# An antibody Fv against a Dabb family protein from Dokdonia

The site on this Dabb family protein from Dokdonia poses a mixed chemical problem. Its helices and strands set valines, prolines and other nonpolar residues among glutamines and carboxylates, so a binder has to cover greasy surface without stranding polar groups away from water.

Target: MKLSVALFVLIITLGCSQENTTSTREISKQEMKHTRQLRHMVLFKFNEESTIQEIEKIVTDFSTLPSQIKSIKDYEWGLHKSAEDLNKGFTHAFLLTFDSQDGLDTYLPHTAHQNFVASIQPHIADVMVIDYWTN

Starting Fv: VH: QVQLKQSGPGLVAPSQSLSITCTVSGFSLARYESSWVRQPPGKGLEWLGVIIFTYVIQYNSALKSRLTISKDNSKSQVFLKMNSLQSEDTARYYCASGRGFNSKEEYWGQGTSVTVSA VL: DVLMTQSPLSLPVSLGDQASISCRSSQSVGVSSKRNFLEWYLQKPGQSPKLLIYKASKRFSGVPNRFSGSGSGTDFTLKISRVEAEDLGVYYCFQSLKFPRTFGGGTKLEIK

In silico complex, binder last:
């Protein structure tokens, strides 16, 4: 009701409190119900002889997977920047987000993912994968 | 200490399927690639395919329509299935494993002798 | 598919001889000047294949230093400086860069 702004000032204390409280609780419950997501973190260590061009192509190809595999709900990547040399030679981090285990289980065997992994084989010295549910 | 132990049938009728299991011990299969290789009697080695980690599979182009490679990391097992066997598929079938992305097969099974005859 | 051609097909030797086995690929199996995805395997009579050399020139653990690999791109060589009885068998080159991965036809090292 658009004209409730003035009536809403007097009723605002009661009506806004009730509606905001009820609406806030329902949204908070629903947001908490949907906030657990599955993170798939991939770290790459490249061969010492891998060129910048080869590595850039791998980043580009990985970054294309979200458009090919719809279960990927979010995607980001970055370079190691820590001043402490504790990265153990892993330089590139990729973080994929899924809404469910089924989403990850669709991604891992997906043809686009398989083709990507096969294409990067000659350039990768090691890989680390960490999967976790958000809290 | 490291061992790849193969099992499966030795005699197969034409047009039937072959199933071989490779059971590994002494390393974690999850970090390894595993390949299948066959050798017809008196002939050279033929690469059949590889499973890299758990889900990445590549096959011999000529045999792809008849091959299935899979694994179960929790059981330390790698599987080969081959359909529609013919006499030309008579061979010794090997599994082999190596550290992933290194593309070298460090450990080999003893092989499974498979004969296809009527 | 990458065709791997070995020569000779049979190499008769006397014990103590040097042996040299050639492998040529129809396409480059190197991704840079130093990374060649070429392996050498030895299969002794009645045994499974065993890895000798990887990355064209690196000896696998436990392989005697009388074995050496060399080459790049499309041309590769395995040398045995002094052949011993335990070296007899069939040698296979293998390219591991391109799918499908492929073996050479084999070179049988045997006594004259």
């Amino acid at each position: 009701m658009k004209l409730s702004v003035a009536l809403f000032v007097l009723i605002i204390t009661l009506g806004c409190s009730q509606e905001n409280t009820t609406s806030t609780r329902e949204i908070s419950k629903q947001e908490m119900k949907h906030t657990r997501q599955l993170r798939h973190m991939v770290l790459f260590k490249f061969n010492e002889e891998s060129t910048i061009q080869e590595i850039e192509k791998i980043v580009t190809d990985f970054s294309t997977l979200p458009s090919q595999i719809k279960s990927i709900k979010d995607y980001e990547w970055g370079l190691h920047k820590s001043a402490e040399d504790l990265n153990k030679g892993f330089t590139h981090a990729f973080l994929l987000t899924f809404d469910s285990q089924d989403g990850l289980d669709t991604y891992l065997p997906h043809t686009a993912h398989q083709n990507f992994v096969a294409s990067i084989q000659p350039h990768i010295a090691d890989v680390m994968v960490i999967d976790y549910w958000t809290n | 200490q490291v061992q790849l132990k193969q099992s499966g049938p030795g005699l197969v009728a034409p047009s039937q399927s072959l199933s071989i299991t490779c059971t590994v011990s002494g390393f974690s299969l999850a970090r390894y690639e595993s390949s299948w290789v066959r050798q017809p009697p008196g002939k050279g080695l033929e690469w059949l395919g590889v499973i890299i980690f758990t889900y990445v599979i590549q096959y011999n182009s000529a045999l792809k329509s008849r091959l299935t490679i899979s694994k179960d990391n929790s059981k330390s097992q790698v599987f080969l299935k081959m359909n529609s066997l013919q006499s030309e598929d008579t061979a010794r079938y090997y599994c082999a494993s190596g550290r992933g992305f290194n593309s070298k097969e460090e450990y080999w099974g003893q092989g499974t002798s498979v004969t296809v005859s009527a | 598919d990458v065709l791997m051609t070995q020569s000779p097909l049979s190499l008769p030797v006397s014990l103590g001889d040097q042996a040299s086995i050639s492998c040529r690929s129809s396409q480059s199996v190197g991704v840079s000047s130093k990374r060649n995805f070429l392996e050498w395997y030895l299969q002794k009579p009645g045994q499974s294949p065993k890895l000798l050399i990887y990355k064209a020139s690196k000896r696998f653990s436990g392989v005697p230093n009388r074995f050496s690999g060399s080459g790049s791109g499309t041309d590769f060589t395995l040398k045995i400086s002094r052949v011993e009885a335990e070296d007899l068998g069939v040698y296979y080159c293998f390219q591991s860069l391109k799918f499908p991965r492929t073996f050479g036809g084999g070179t049988k090292l045997e006594i004259k």

Numbering is sequential along each chain, and binder residues carry VH or VL. All structures and binding effects here are computed, and experiments might show otherwise.

## 1. VH asparagine 102 to glycine

VH Asn102, in CDR-H3, has no stable contact with the target. Introduced into this binder, glycine is a predicted setback for binding. Its backbone hydrogen-bonds to that of target Ala125, while VH Ser103 loses its bond to target Gln121. Extra loop flexibility may outweigh the new contact.

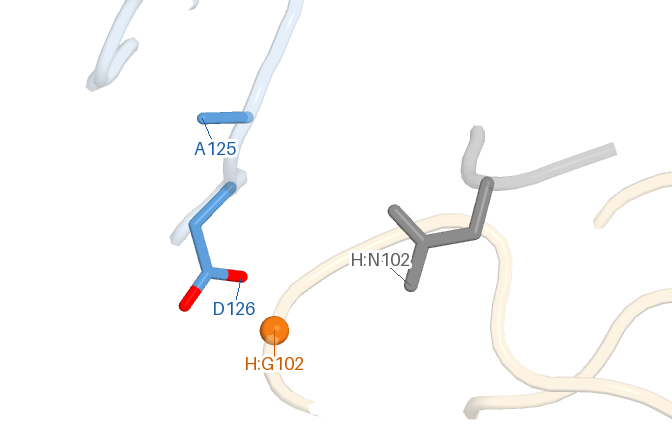
VH asparagine 102 to glycine near target Ala125 and Asp126, with the old side chain gray, the new orange and target residues blue. Dashes in these pictures mark polar contacts in a single prediction; the description keeps to bonds found in a majority of the models.

## 2. VH isoleucine 57 to arginine

VH Ile57, in CDR-H2, hydrogen-bonds through its backbone to target Gln114. Arginine probably makes no difference to modelled binding, and the starting design remains the current lead. The bond survives, as expected of a main-chain interaction. VH Ser103 again releases target Gln121, suggesting that link is dispensable.

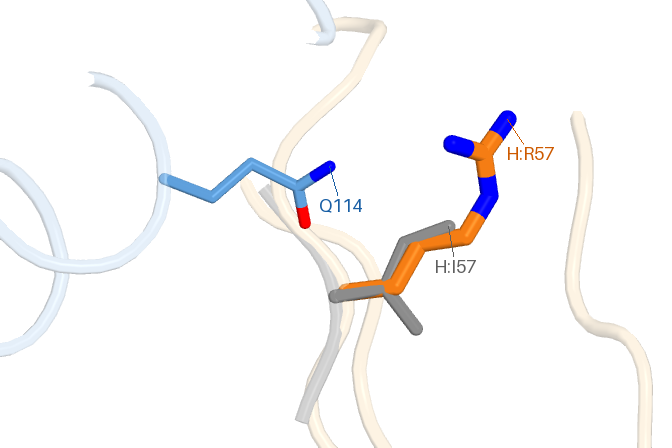
VH isoleucine 57 to arginine beside target Gln114.

## 3. VL arginine 35 to glycine and leucine 97 to phenylalanine

VL Arg35, in CDR-L1, forms a salt bridge with target Glu54, lies against Glu49 and hydrogen-bonds to the backbones of Glu49 and Pro122. VL Leu97, in CDR-L3, touches that proline. Under these mutations, predicted affinity drops sharply, and no reliable pose emerges. Removing the arginine's polar network is a plausible cause, though phenylalanine's bulk could contribute.

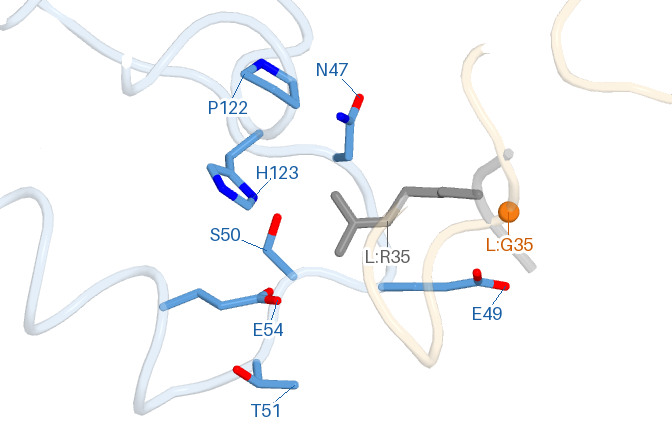
VL arginine 35 to glycine near target Glu49, Glu54 and Pro122.

## 4. VL valine 31 to threonine and phenylalanine 99 to serine

VL Val31, in CDR-L1, rests against target Pro122 and His123, and VL Phe99, in CDR-L3, covers target Ala118 and Gln121. The pair is predicted to impair binding severely. The Fv cannot be placed with confidence. Both mutations put hydroxyls where nonpolar surface met the target, which may be the trouble, but their effects cannot be separated.

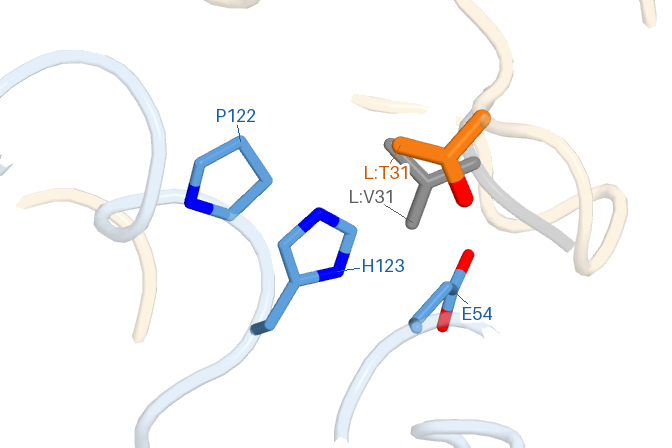
VL valine 31 to threonine near target Glu54, Pro122 and His123.

## 5. VH tyrosine 55 to glycine and serine 103 to glutamate

VH Tyr55, in CDR-H2, lies on target Leu108 and Pro109, while VH Ser103, in CDR-H3, hydrogen-bonds to target Gln121. Together, the mutations are a large setback for computed binding, leaving the pose uncertain. The missing ring, a looser backbone or the new charge could each be responsible.

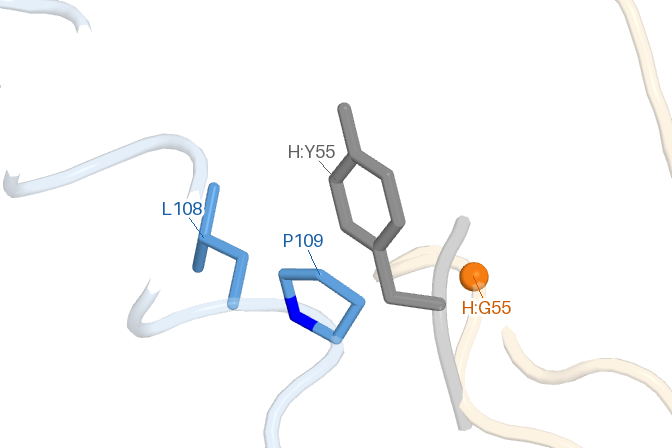
VH tyrosine 55 to glycine, overlaid on the earlier pose beside target Leu108 and Pro109.

## 6. VL phenylalanine 37 to alanine

VL Phe37, in CDR-L1, sits against target Pro122. With alanine, predicted affinity goes down, and there is no dependable pose. Aromatic rings pair well with proline, and a methyl group probably cannot supply the same surface.

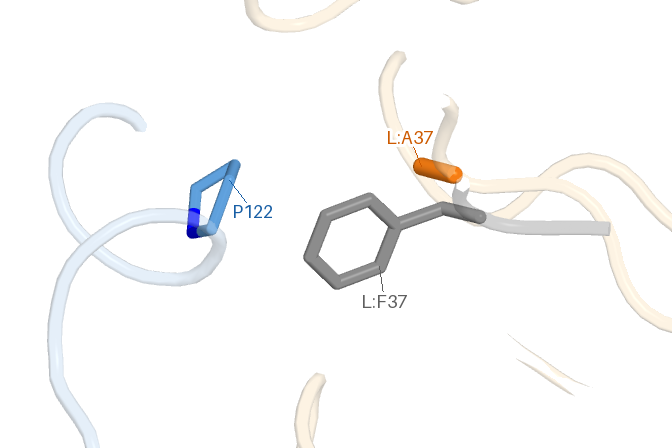
VL phenylalanine 37 to alanine beside target Pro122.

## 7. VH tyrosine 55 to arginine

This variant changes only VH Tyr55, the ring on target Leu108 and Pro109. Arginine here is a predicted setback for binding. No trustworthy geometry results, but a flexible, charged side chain seems a poor match for those nonpolar neighbours.

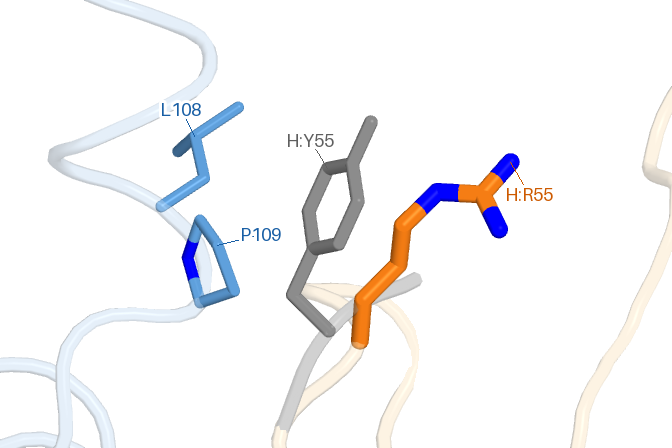
VH tyrosine 55 to arginine near target Leu108 and Pro109.

## 8. VH valine 56 to threonine

VH Val56, in CDR-H2, contacts Gln114 and Val117 on a target helix. Threonine is predicted to improve binding, and this variant becomes the current lead. Both contacts persist, and VH Ile52 now meets target Gln121, which loses its hydrogen bonds to VH Ser103 and VL Arg101. Threonine keeps valine's branched shape, and its hydroxyl may better suit the adjacent glutamine.

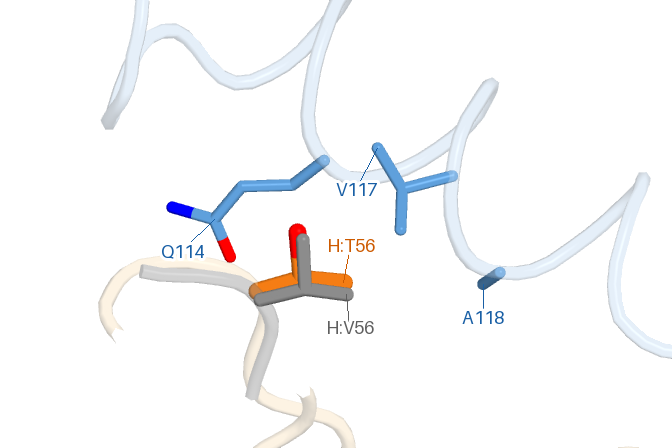
VH valine 56 to threonine against target Gln114, Val117 and Ala118.

## 9. VH glutamine 58 to phenylalanine

In the current lead, VH Gln58 of CDR-H2 touches target Ala118. Under this mutation, computed affinity falls. The ring settles on target Gln114, while VH Thr56 loses its contact there and VH Tyr55 loses both its backbone bond to that glutamine and its contact with target Pro109. The added bulk appears to unseat its neighbours.

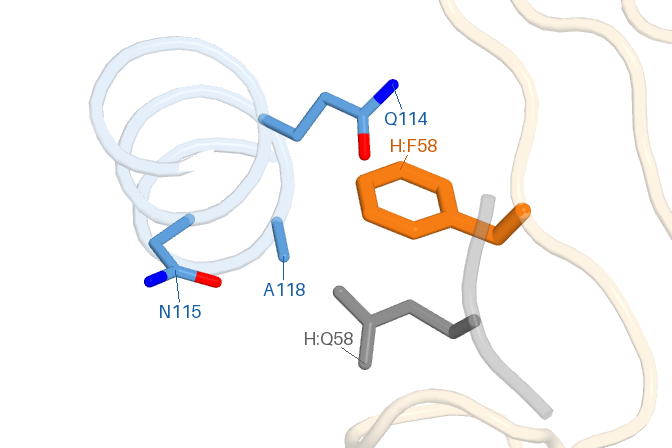
VH glutamine 58 to phenylalanine near target Gln114, Asn115 and Ala118.

## 10. VH tyrosine 55 to isoleucine and VL phenylalanine 37 to serine

VH Tyr55 touches target Leu108 and Pro109 and bonds through its backbone to Gln114, while VL Phe37 covers target Pro122. Introduced together, these mutations are a major predicted setback, with no well-defined complex. Shrinking VL Phe37 was already unfavorable, so serine probably accounts for some of the loss.

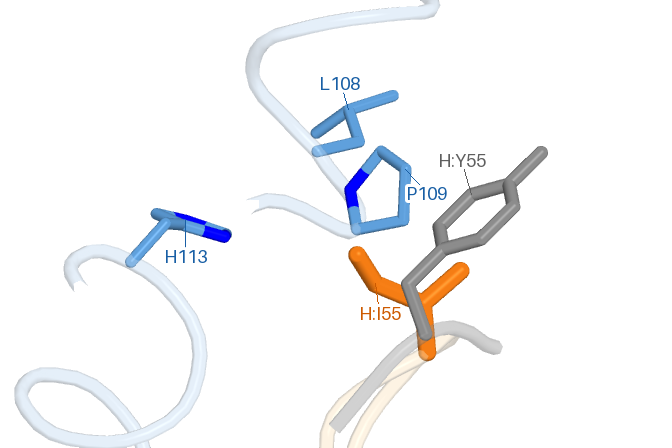
VH tyrosine 55 to isoleucine, overlaid on the earlier pose near target Leu108, Pro109 and His113.

## 11. VH threonine 56 to lysine

VH Thr56 nestles against target Gln114 and Val117. Lysine is expected to impair binding greatly, and the docking becomes uncertain. A position that accommodates valine and threonine probably has little room for a long, charged chain.

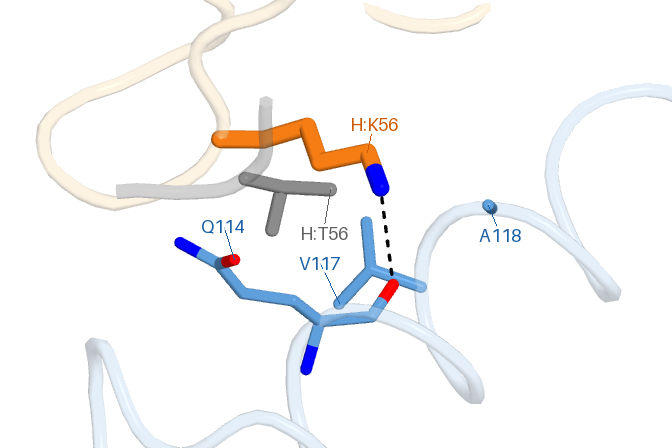
VH threonine 56 to lysine near target Gln114, Val117 and Ala118.

## 12. VH tyrosine 55 to proline and isoleucine 57 to tryptophan

Both original residues make backbone hydrogen bonds to target Gln114, and VH Tyr55 also covers target Leu108 and Pro109. Under the pair, predicted affinity declines. Both bonds remain, with VH Pro55 touching target Leu108 and VH Trp57 taking over target Pro109. The contacts do not explain the loss.

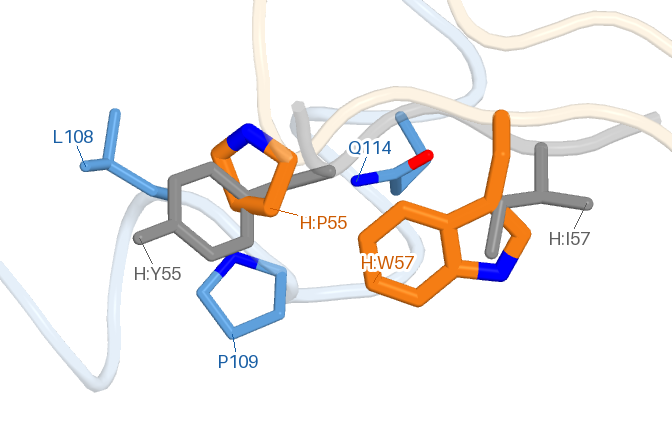
VH tyrosine 55 to proline and isoleucine 57 to tryptophan beside target Leu108, Pro109 and Gln114.

## 13. VL arginine 35 to asparagine

In the current lead, VL Arg35 lies along target Glu49 and pairs with Glu54. Asparagine is a setback for modelled binding. It still touches target Glu49, but the salt bridge is gone. New hydrogen bonds from VH Glu33 and VL Arg101 to target Gln121 apparently fail to compensate.

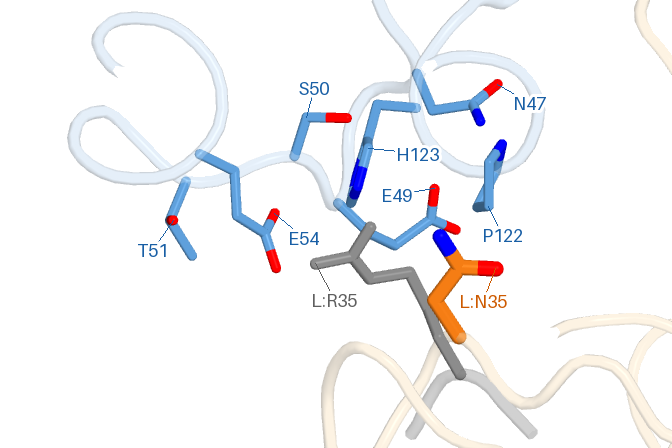
VL arginine 35 to asparagine near target Glu49 and Glu54.

## 14. VL valine 31 to leucine

VL Val31 contacts target Pro122 and His123. Leucine is predicted to improve binding, and joins VH Thr56 in the current lead. It retains only the target His123 contact, so the gain is not obvious from the contacts. The longer side chain may simply fit that ring better.

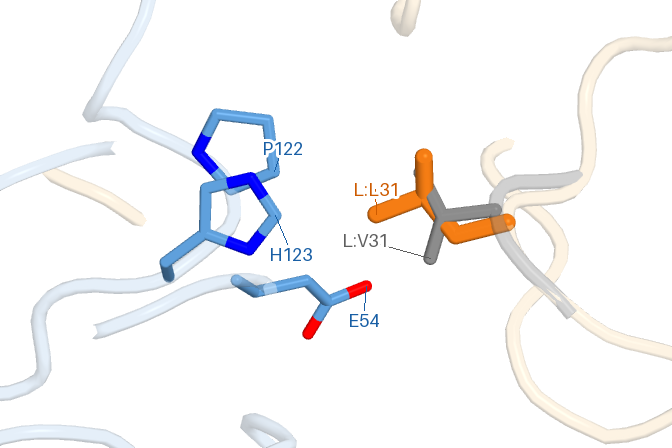
VL valine 31 to leucine near target Glu54, Pro122 and His123.

## 15. VL arginine 35 to tyrosine

VL Arg35 still rests on target Glu49 and bridges to Glu54. With tyrosine, computed affinity falls steeply. The Fv shifts, the ring meets target Asn47 and Glu49, and VL Leu31 picks up target Pro122. As with asparagine, neutral contact seems unable to replace a positive charge at this acidic patch.

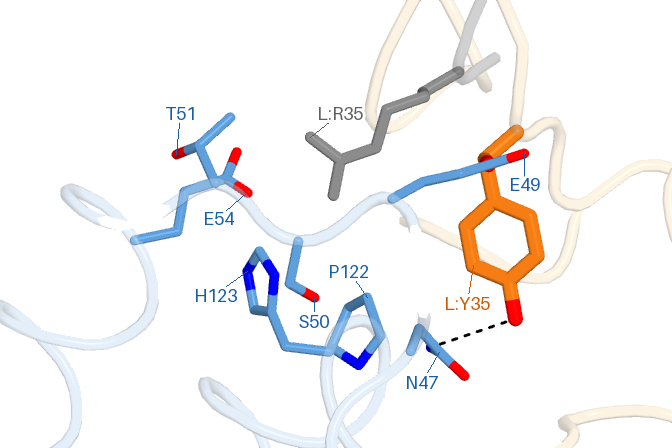
VL arginine 35 to tyrosine near target Asn47, Glu49 and Glu54.

## 16. VH alanine 30 to serine and threonine 54 to phenylalanine

Neither VH Ala30, in CDR-H1, nor VH Thr54, in CDR-H2, consistently touches the target. Introduced together, the mutations are a predicted improvement for binding, and both are kept.

VH Ser30 makes no lasting contact, but VH Phe54 reaches target Val42, Phe44, Val127 and Val129 on the strands and His113 and Val117 on the helix. The pose shifts, bringing VH Ile52 onto target Val117 and VH Phe53 onto target Gln121 and Ile124. VH Tyr55 leaves target Leu108 and Pro109, and VH Phe101 leaves target Gln121. Burying the new ring in this largely hydrophobic pocket is the likeliest explanation, although neither mutation is tested alone.

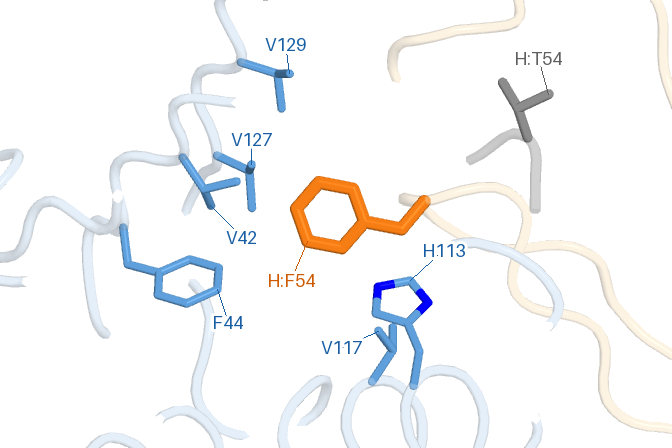
VH threonine 54 to phenylalanine among target Val42, Phe44, His113, Val117, Val127 and Val129.

## The final design and what the target wants

The best design combines VH Ser30, Phe54 and Thr56 with VL Leu31. It has a confidently modelled interface and is predicted to bind far better than the starting Fv.

Final Fv: VH: QVQLKQSGPGLVAPSQSLSITCTVSGFSLSRYESSWVRQPPGKGLEWLGVIIFFYTIQYNSALKSRLTISKDNSKSQVFLKMNSLQSEDTARYYCASGRGFNSKEEYWGQGTSVTVSA VL: DVLMTQSPLSLPVSLGDQASISCRSSQSVGLSSKRNFLEWYLQKPGQSPKLLIYKASKRFSGVPNRFSGSGSGTDFTLKISRVEAEDLGVYYCFQSLKFPRTFGGGTKLEIK

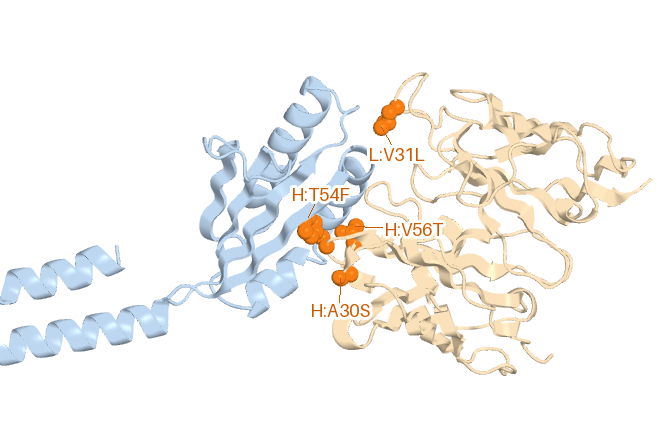
The final complex, with the target pale blue, the binder pale orange and the mutated side chains as orange spheres.

The predictions favor an aromatic centre, with VH Phe54 between helix and strands and VH Phe53 and Phe101 over target Ile124 and Val127. Beside it, they favor compact threonine at VH 56 and backbone hydrogen bonds from VH 55 and 57 to target Gln114. VH 57 tolerates arginine, whereas every variant replacing VH Tyr55 fares worse, although all precede the shift that frees its ring.

Around target Ala118, Pro122 and His123, the preferred surface is nonpolar, supplied by VL Leu31, Phe37, Leu97 and Phe99. Acidic residues are met by arginines: VL Arg35 at target Glu54 and the untested VH Arg31 at target Asp126. The predictions argue against neutralizing VL 35, shrinking VL 37, or placing lysine at VH 56, phenylalanine at VH 58 or glycine at VH 102.